User: The target is a DNA-binding protein from Acidobacteriota, or possibly one domain of it: MMLGKDTDTSQDPLSIARIRDLFLHPRPTYMPAAAAEAIGMSVEDVEGWMEVGELEGIVAAGAVVLPWDELVSFAMGFWEQADIEAALGADAADALPELLLLCDLEVRIPRIEVVALERLAARDGKSVDAVLASELRDLVSAQSEWLSRVIPGFEAALAWPY

The starting nanobody is: QVQLVESGGGSVQAGGSLRLSCAASGKGPKPLLLGWFRQAPGKEREGVAALTTKKLTTYYADSVKGRFTVSLDNAKNTVYLQMNSLKPEDTALYYCAATSAGSADLLDVNLYTYWGQGTQVTVSA

Where do they meet?

Advisor: On a largely helical, acidic face of the target. Binder L32 rests against the target's aromatic W49, F74 and F78, while binder T52, K55 and K30 pair with target E54, E70 and E80, respectively. CDR3 lies by target E51 and V52, and the framework touches the target's N-terminus.

All structures and outcomes here come from computation, not measurement. Numbering runs sequentially along each chain, without an antibody scheme. Mutations are always in the binder, and each candidate is compared with the working design, the best so far, which changes only when I say so.

User: Can you tell me whether G102S improves or worsens binding?

Advisor: It is predicted to worsen it. G102, in CDR3, skims target E44, D45, G48 and W49. With serine, the complex cannot be placed reliably. Glycine may suit a spot with little room for a side chain.

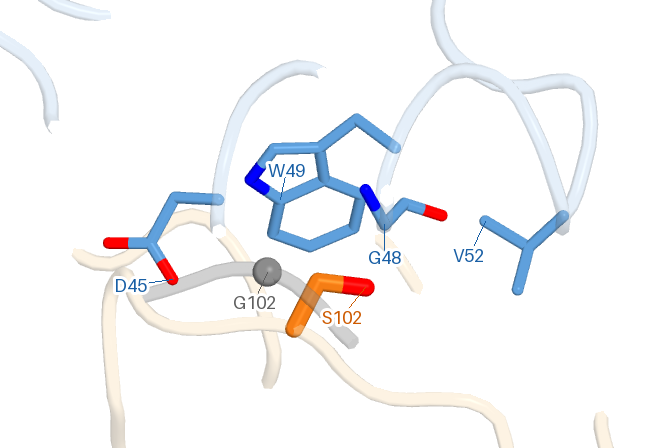
G102S near target D45, G48, W49 and V52, with the old side chain gray, the new one orange and target residues blue. Only one of the repeated predictions is pictured each time, with dashes for its possible hydrogen bonds; the text follows the consensus of the predictions, so the two can differ.

User: What verdict would you give T53S with S103Y?

Advisor: Very unfavourable; predicted binding drops sharply. T53 in CDR2 only brushes target M1, and S103 in CDR3 brushes target G48 and V52. No dependable binding mode emerges afterwards. Tyrosine could crowd the target helix, but the mutations aren't separated.

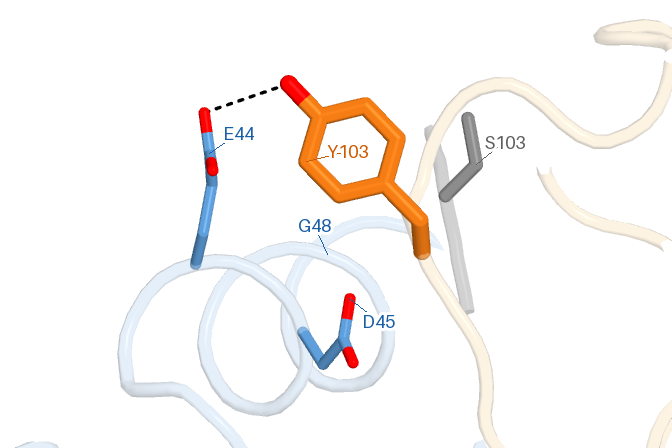
S103Y beside target E44, D45 and G48.

User: Should I expect G28T, S100N and L106M to leave binding intact, or change it?

Advisor: Expect a change for the worse. G28 in CDR1 grazes target L3 and G4. In CDR3, S100 grazes target M41 and W49, and L106 leans on target V52. The mutant's placement is uncertain, so the contacts identify no culprit.

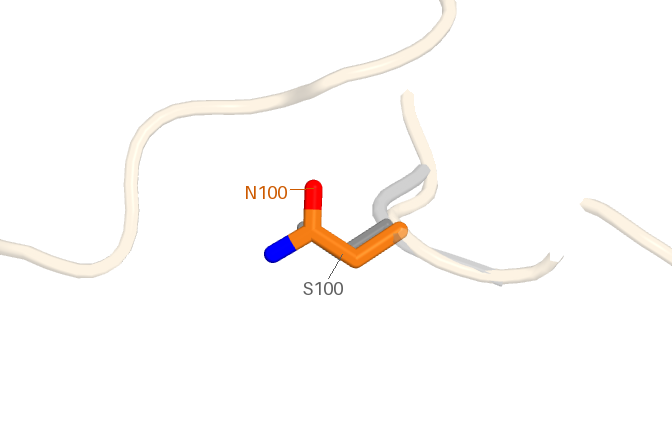
S100N, with no target residue close enough to draw.

User: Claim: the S103G variant binds better than the working design. Agree or disagree?

Advisor: Disagree; it is modelled to bind worse, with no trustworthy arrangement on the target. Serine's contact with target G48 and V52 is light, so removing its side chain may matter more by loosening CDR3.

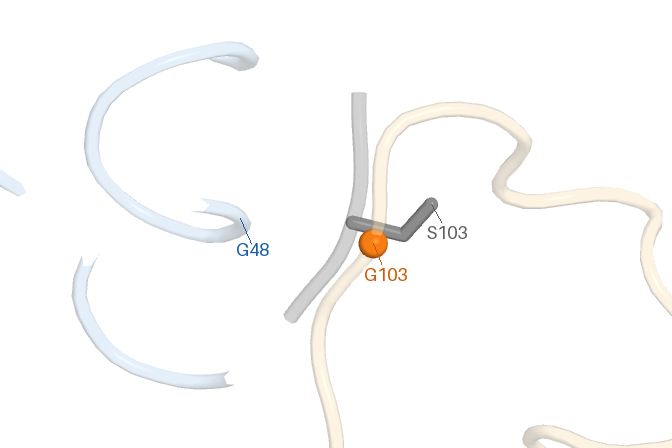
S103G beside target G48.

User: Would K54R with T57R make the nanobody bind any differently?

Advisor: Yes, more strongly in the prediction, and this becomes the working design. In CDR2, K54 hardly reaches target S73 and G77, and T57 hardly reaches target E54. Now the binder repositions. R54 forms salt bridges with target E54 and E70, hydrogen-bonds to S73 and the E54 backbone, and lies against S73 and F74. R57 forms a salt bridge with target E56, rests on G53 and hydrogen-bonds to its backbone. Arginine's broad, positive tip plausibly suits this acidic patch, though the pair shares the credit.

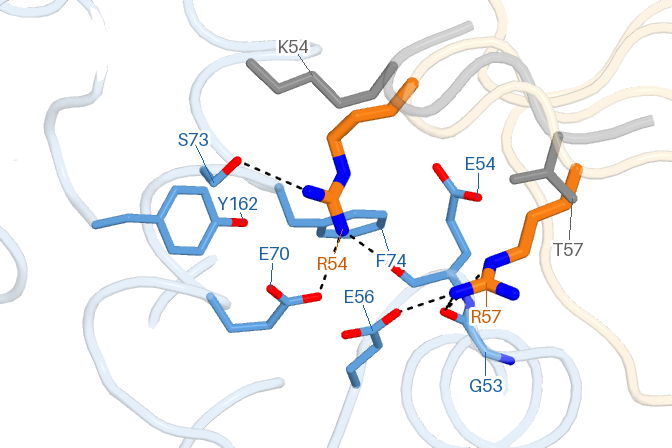
K54R and T57R among target G53, E54, E56, E70, S73, F74 and Y162.

User: Does L32P improve or worsen binding?

Advisor: It worsens predicted binding. L32 in CDR1 nestles against target W49, F74 and F78, whereas proline reaches only W49. Binder P29 picks up target F78, but binder K30 nears the similarly charged target K126, and R54 loses its salt bridge to target E54. Leucine probably fills the aromatic patch better.

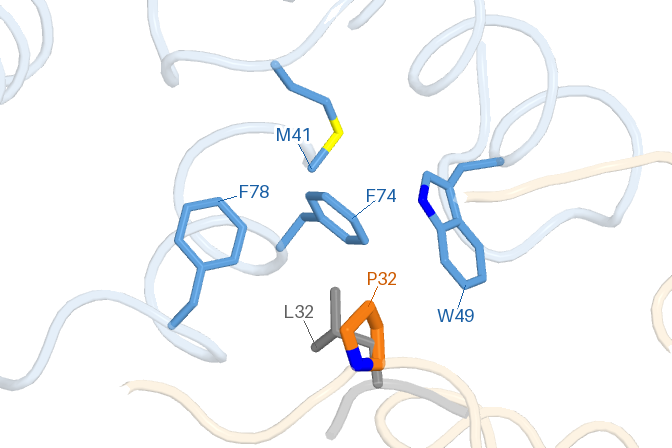
L32P with target M41, W49, F74 and F78.

User: What is your verdict on S100N with L106I?

Advisor: Neutral; computed binding is about flat. N100 gains a hydrogen bond involving backbone with target W49, and isoleucine keeps leucine's hydrophobic contact with target V52. Elsewhere, binder L33 meets target W49, while binder N77 loses a hydrogen bond to target D124. These changes may cancel out.

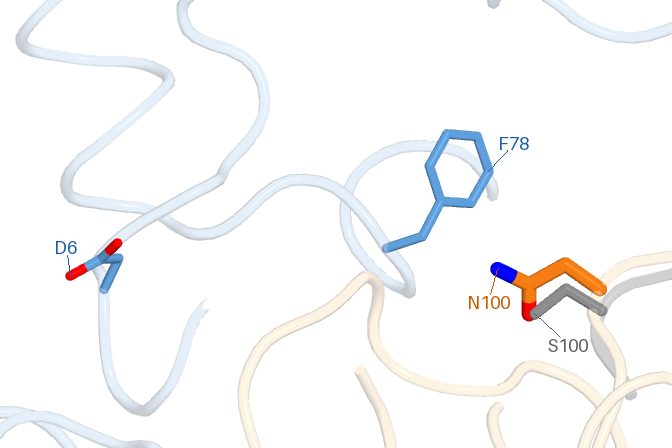
S100N with target D6 and F78.

User: Should I expect G26D, R54S and Y114H to leave binding intact?

Advisor: No, expect it to be much worse. The binder moves, and CDR1's D26 lacks glycine's backbone hydrogen bond to target R123. S54 merely grazes target E54, giving up arginine's salt bridges and hydrogen bonds. H114 in CDR3 touches target L3, where tyrosine has no lasting contact. Losing R54 is a likely cause, but it isn't isolated.

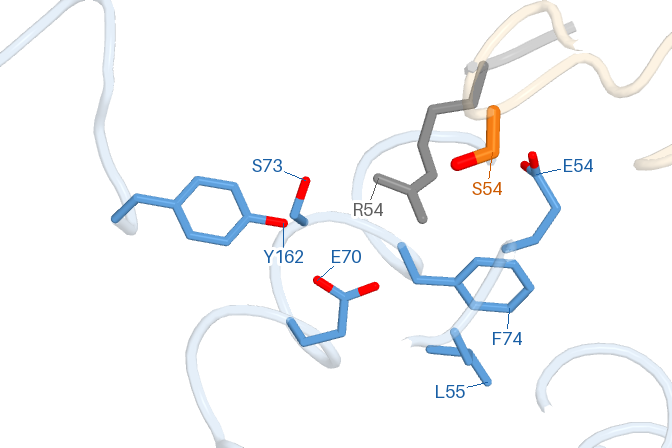
R54S with target E54, L55, E70, S73, F74 and Y162.

User: Claim: P29L with G102E makes a better binder. Agree?

Advisor: Disagree; it is predicted to bind worse. P29 in CDR1 brushes target T7, while leucine finds no stable partner. G102 hydrogen-bonds through backbone to target D45; glutamate instead presses on target G48 and W49 and brings its negative charge near D45. Repulsion and crowding may explain why the binder shifts, losing its L32 contact with target F78 and its R54 salt bridge to target E54.

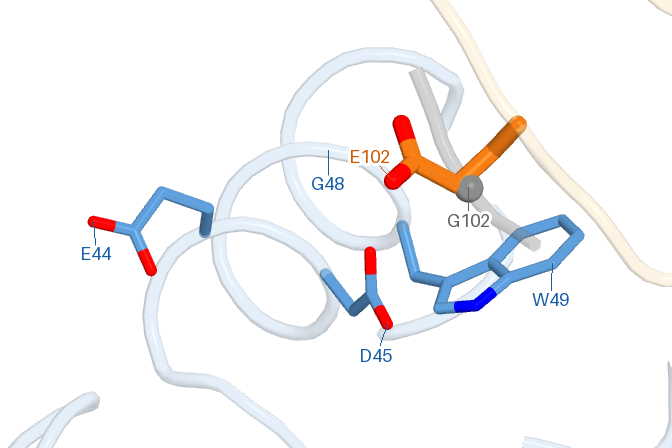
G102E beside target E44, D45, G48 and W49.

User: Would T52N, R54W and Y114I change binding?

Advisor: Yes, the modelled binding is far weaker, and no reliable complex forms. T52 in CDR2 normally hydrogen-bonds to target E54, while Y114 has no regular partner. Tryptophan cannot reproduce R54's salt bridges, a plausible cost, although any of these mutations could contribute.

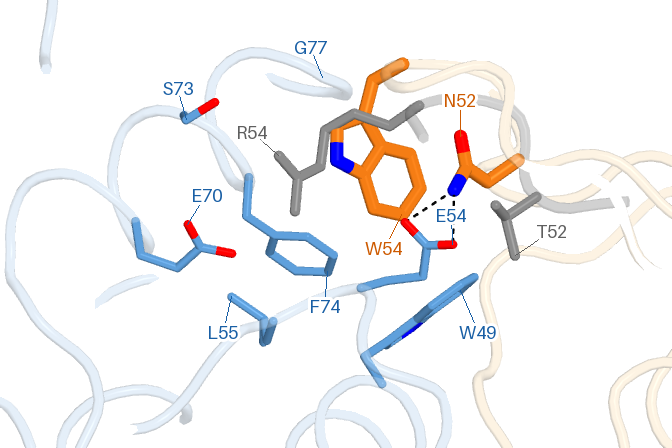
R54W and T52N with target W49, E54, L55, E70, S73, F74 and G77.

User: Can you tell me whether Y59F helps or hurts?

Advisor: It is predicted to help, and joins the working design. Y59 in CDR2 lies against target V52 and hydrogen-bonds to its backbone. Phenylalanine keeps the ring contact without that bond, and binder R54 gains a backbone hydrogen bond with target E54. Dropping the hydroxyl may let CDR2 settle better.

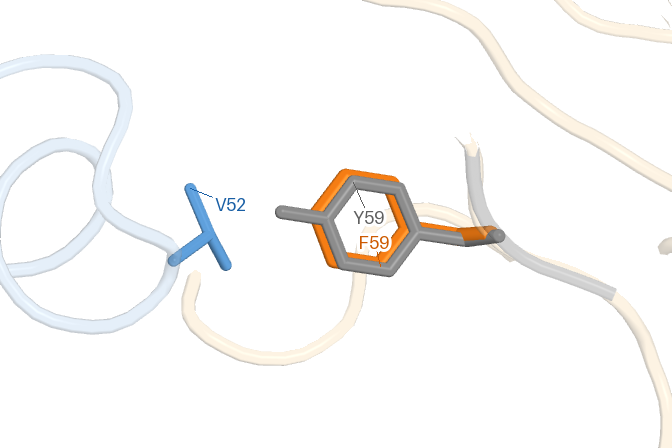
Y59F beside target V52.

User: What verdict would you give K27R with G102S?

Advisor: Unfavourable; computed binding goes down. In CDR1, arginine touches target G125 just as lysine does. S102 keeps the backbone bond to target D45 and adds contact with G48 and W49, but binder A104 comes away from target E51. Since G102S also fares worse alone, serine is the likelier cause.

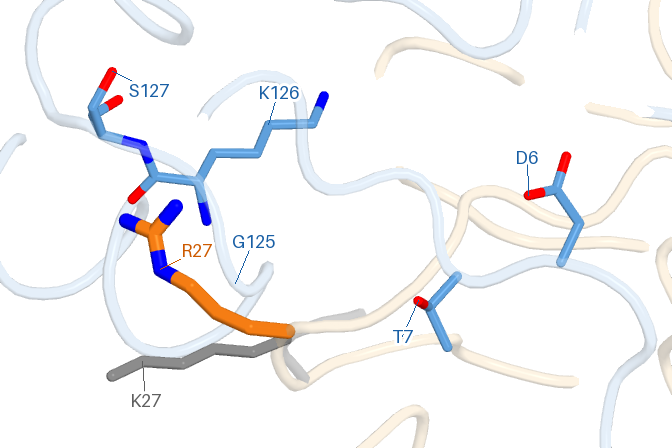
K27R near target D6, T7, G125, K126 and S127.

User: Should I expect A104S to leave binding intact, or change it?

Advisor: Expect it to stay intact. Either small side chain at this CDR3 position sits against target E51, and the hydroxyl finds no new bond.

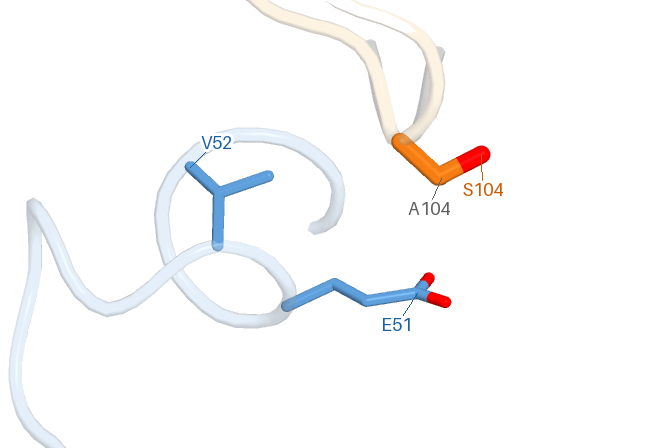
A104S beside target E51 and V52.

User: Claim: T52I with F59Y beats the working design. Agree or disagree?

Advisor: Disagree; it is predicted to bind far worse, with no convincing placement. Isoleucine lacks the hydroxyl that T52 offers target E54, and the ring beside target V52 returns to the less favoured tyrosine. Both may contribute.

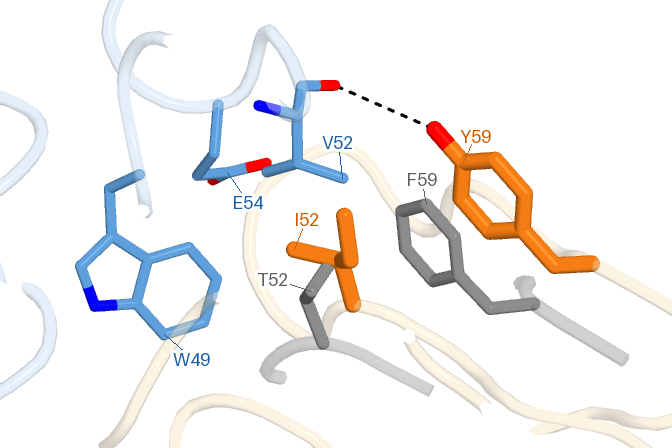
T52I and F59Y with target W49, V52 and E54.

User: Would L34F, A101F and A104S make any difference?

Advisor: Yes, predicted binding is stronger, and all three enter the working design. In CDR3, A101 only skims target D45 and W49, whereas F101 lies against target K5. S104 retains the contact with target E51. Position 34 in CDR1 has no persistent target contact either way, so any effect is probably indirect. A104S is neutral alone, which points to one or both phenylalanines.

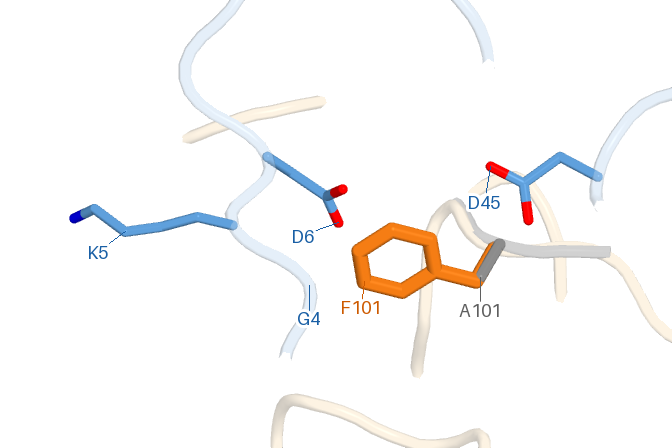
A101F near target G4, K5, D6 and D45.

User: Do R57T and F59Y together improve or worsen binding?

Advisor: They worsen it in the model. Threonine gives up R57's bonds to target G53 and E56 and just grazes E54. Tyrosine regains the hydrogen bond to target V52's backbone. Binder K30 also loses target E80, and F101 loses target K5. The earlier gain from Y59F suggests that reversing it accounts for some of the decline.

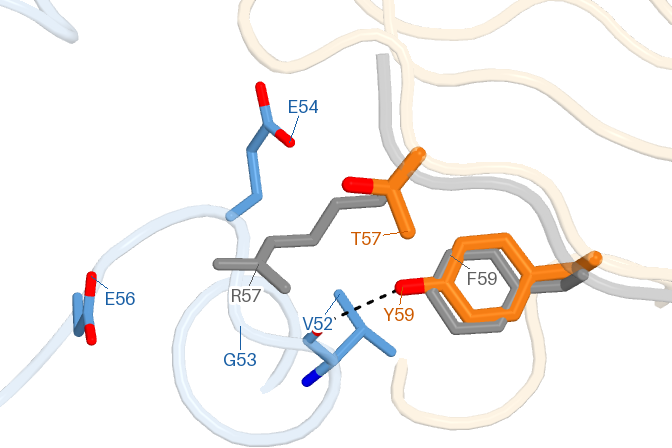
R57T and F59Y with target V52, G53, E54 and E56.

User: And your verdict on S103Q?

Advisor: Unfavourable; predicted binding falls. Glutamine touches target G48 and V52 as lightly as serine does, and binder F101 slips off target K5. These contacts explain little, but with glycine also worse, serine may best support the loop's shape.

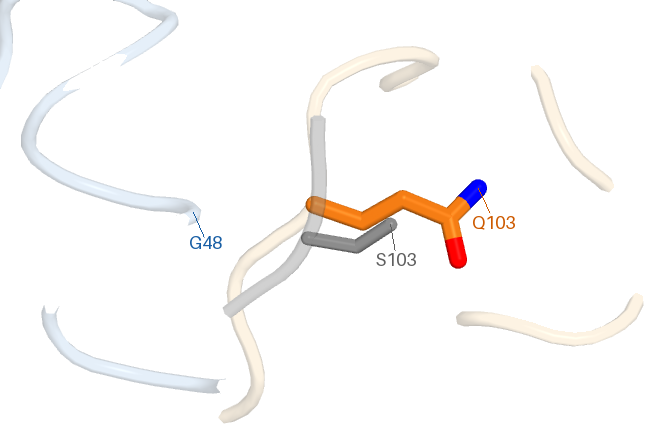
S103Q beside target G48.

User: Should I expect R57S to change binding?

Advisor: No, expect it to stay about the same. Serine loses the bonds to target G53 and E56 and only brushes E54. Binder K55 gains a hydrogen bond to target G53's backbone, perhaps compensating, though it loses close contact with E56. F101 again leaves target K5. So neither R57's bonds nor the K5 contact looks essential, and R54 probably supplies more of the arginine pair's benefit.

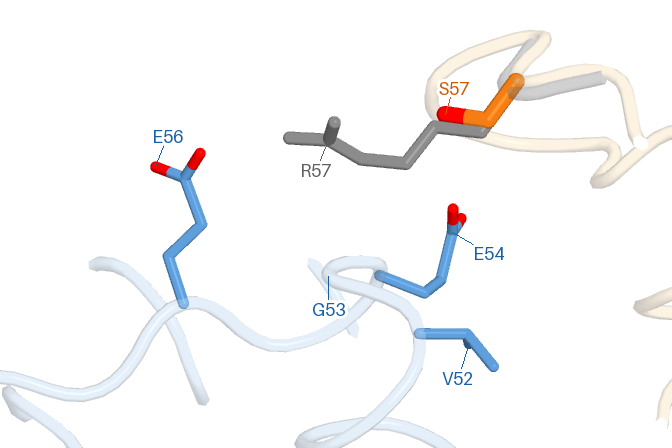
R57S with target V52, G53, E54 and E56.

User: Which design is best overall?

Advisor: The one carrying L34F, K54R, T57R, Y59F, A101F and A104S. It has a confidently modelled interface and is predicted to bind far better than the start: QVQLVESGGGSVQAGGSLRLSCAASGKGPKPLLFGWFRQAPGKEREGVAALTTRKLRTFYADSVKGRFTVSLDNAKNTVYLQMNSLKPEDTALYYCAATSFGSSDLLDVNLYTYWGQGTQVTVSA

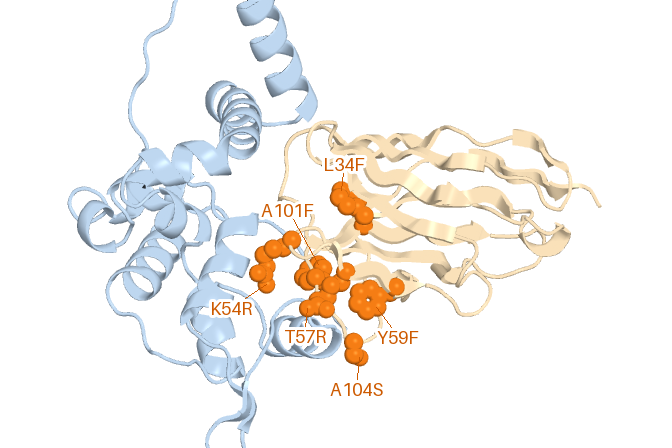
The whole final complex, with the target pale blue, the binder pale orange and side chains that differ from the start as orange spheres.

User: What does this target want from a binder?

Advisor: The predictions favour positive charge in CDR2 facing target E54, E56 and E70, especially R54, alongside K55 and the hydrogen-bonding T52. They favour hydrophobic contacts nearby: L32 on target W49, F74 and F78, and F59, rather than tyrosine, on target V52. At the edges, binder G26 bonds to the backbone of target R123, and K30 pairs with target E80.

In CDR3, they favour keeping G102 and S103 against the target helix. Phenylalanines at binder 34 and 101 are favoured together, though their separate roles are unresolved. There appears to be room for serine at 57, alanine or serine at 104, and leucine or isoleucine at 106.

They argue against proline at 32, a side chain at 102, particularly an acidic one near target D45, and bulk at 103. Candidates replacing T52 or R54 all fare far worse, though always with other mutations present.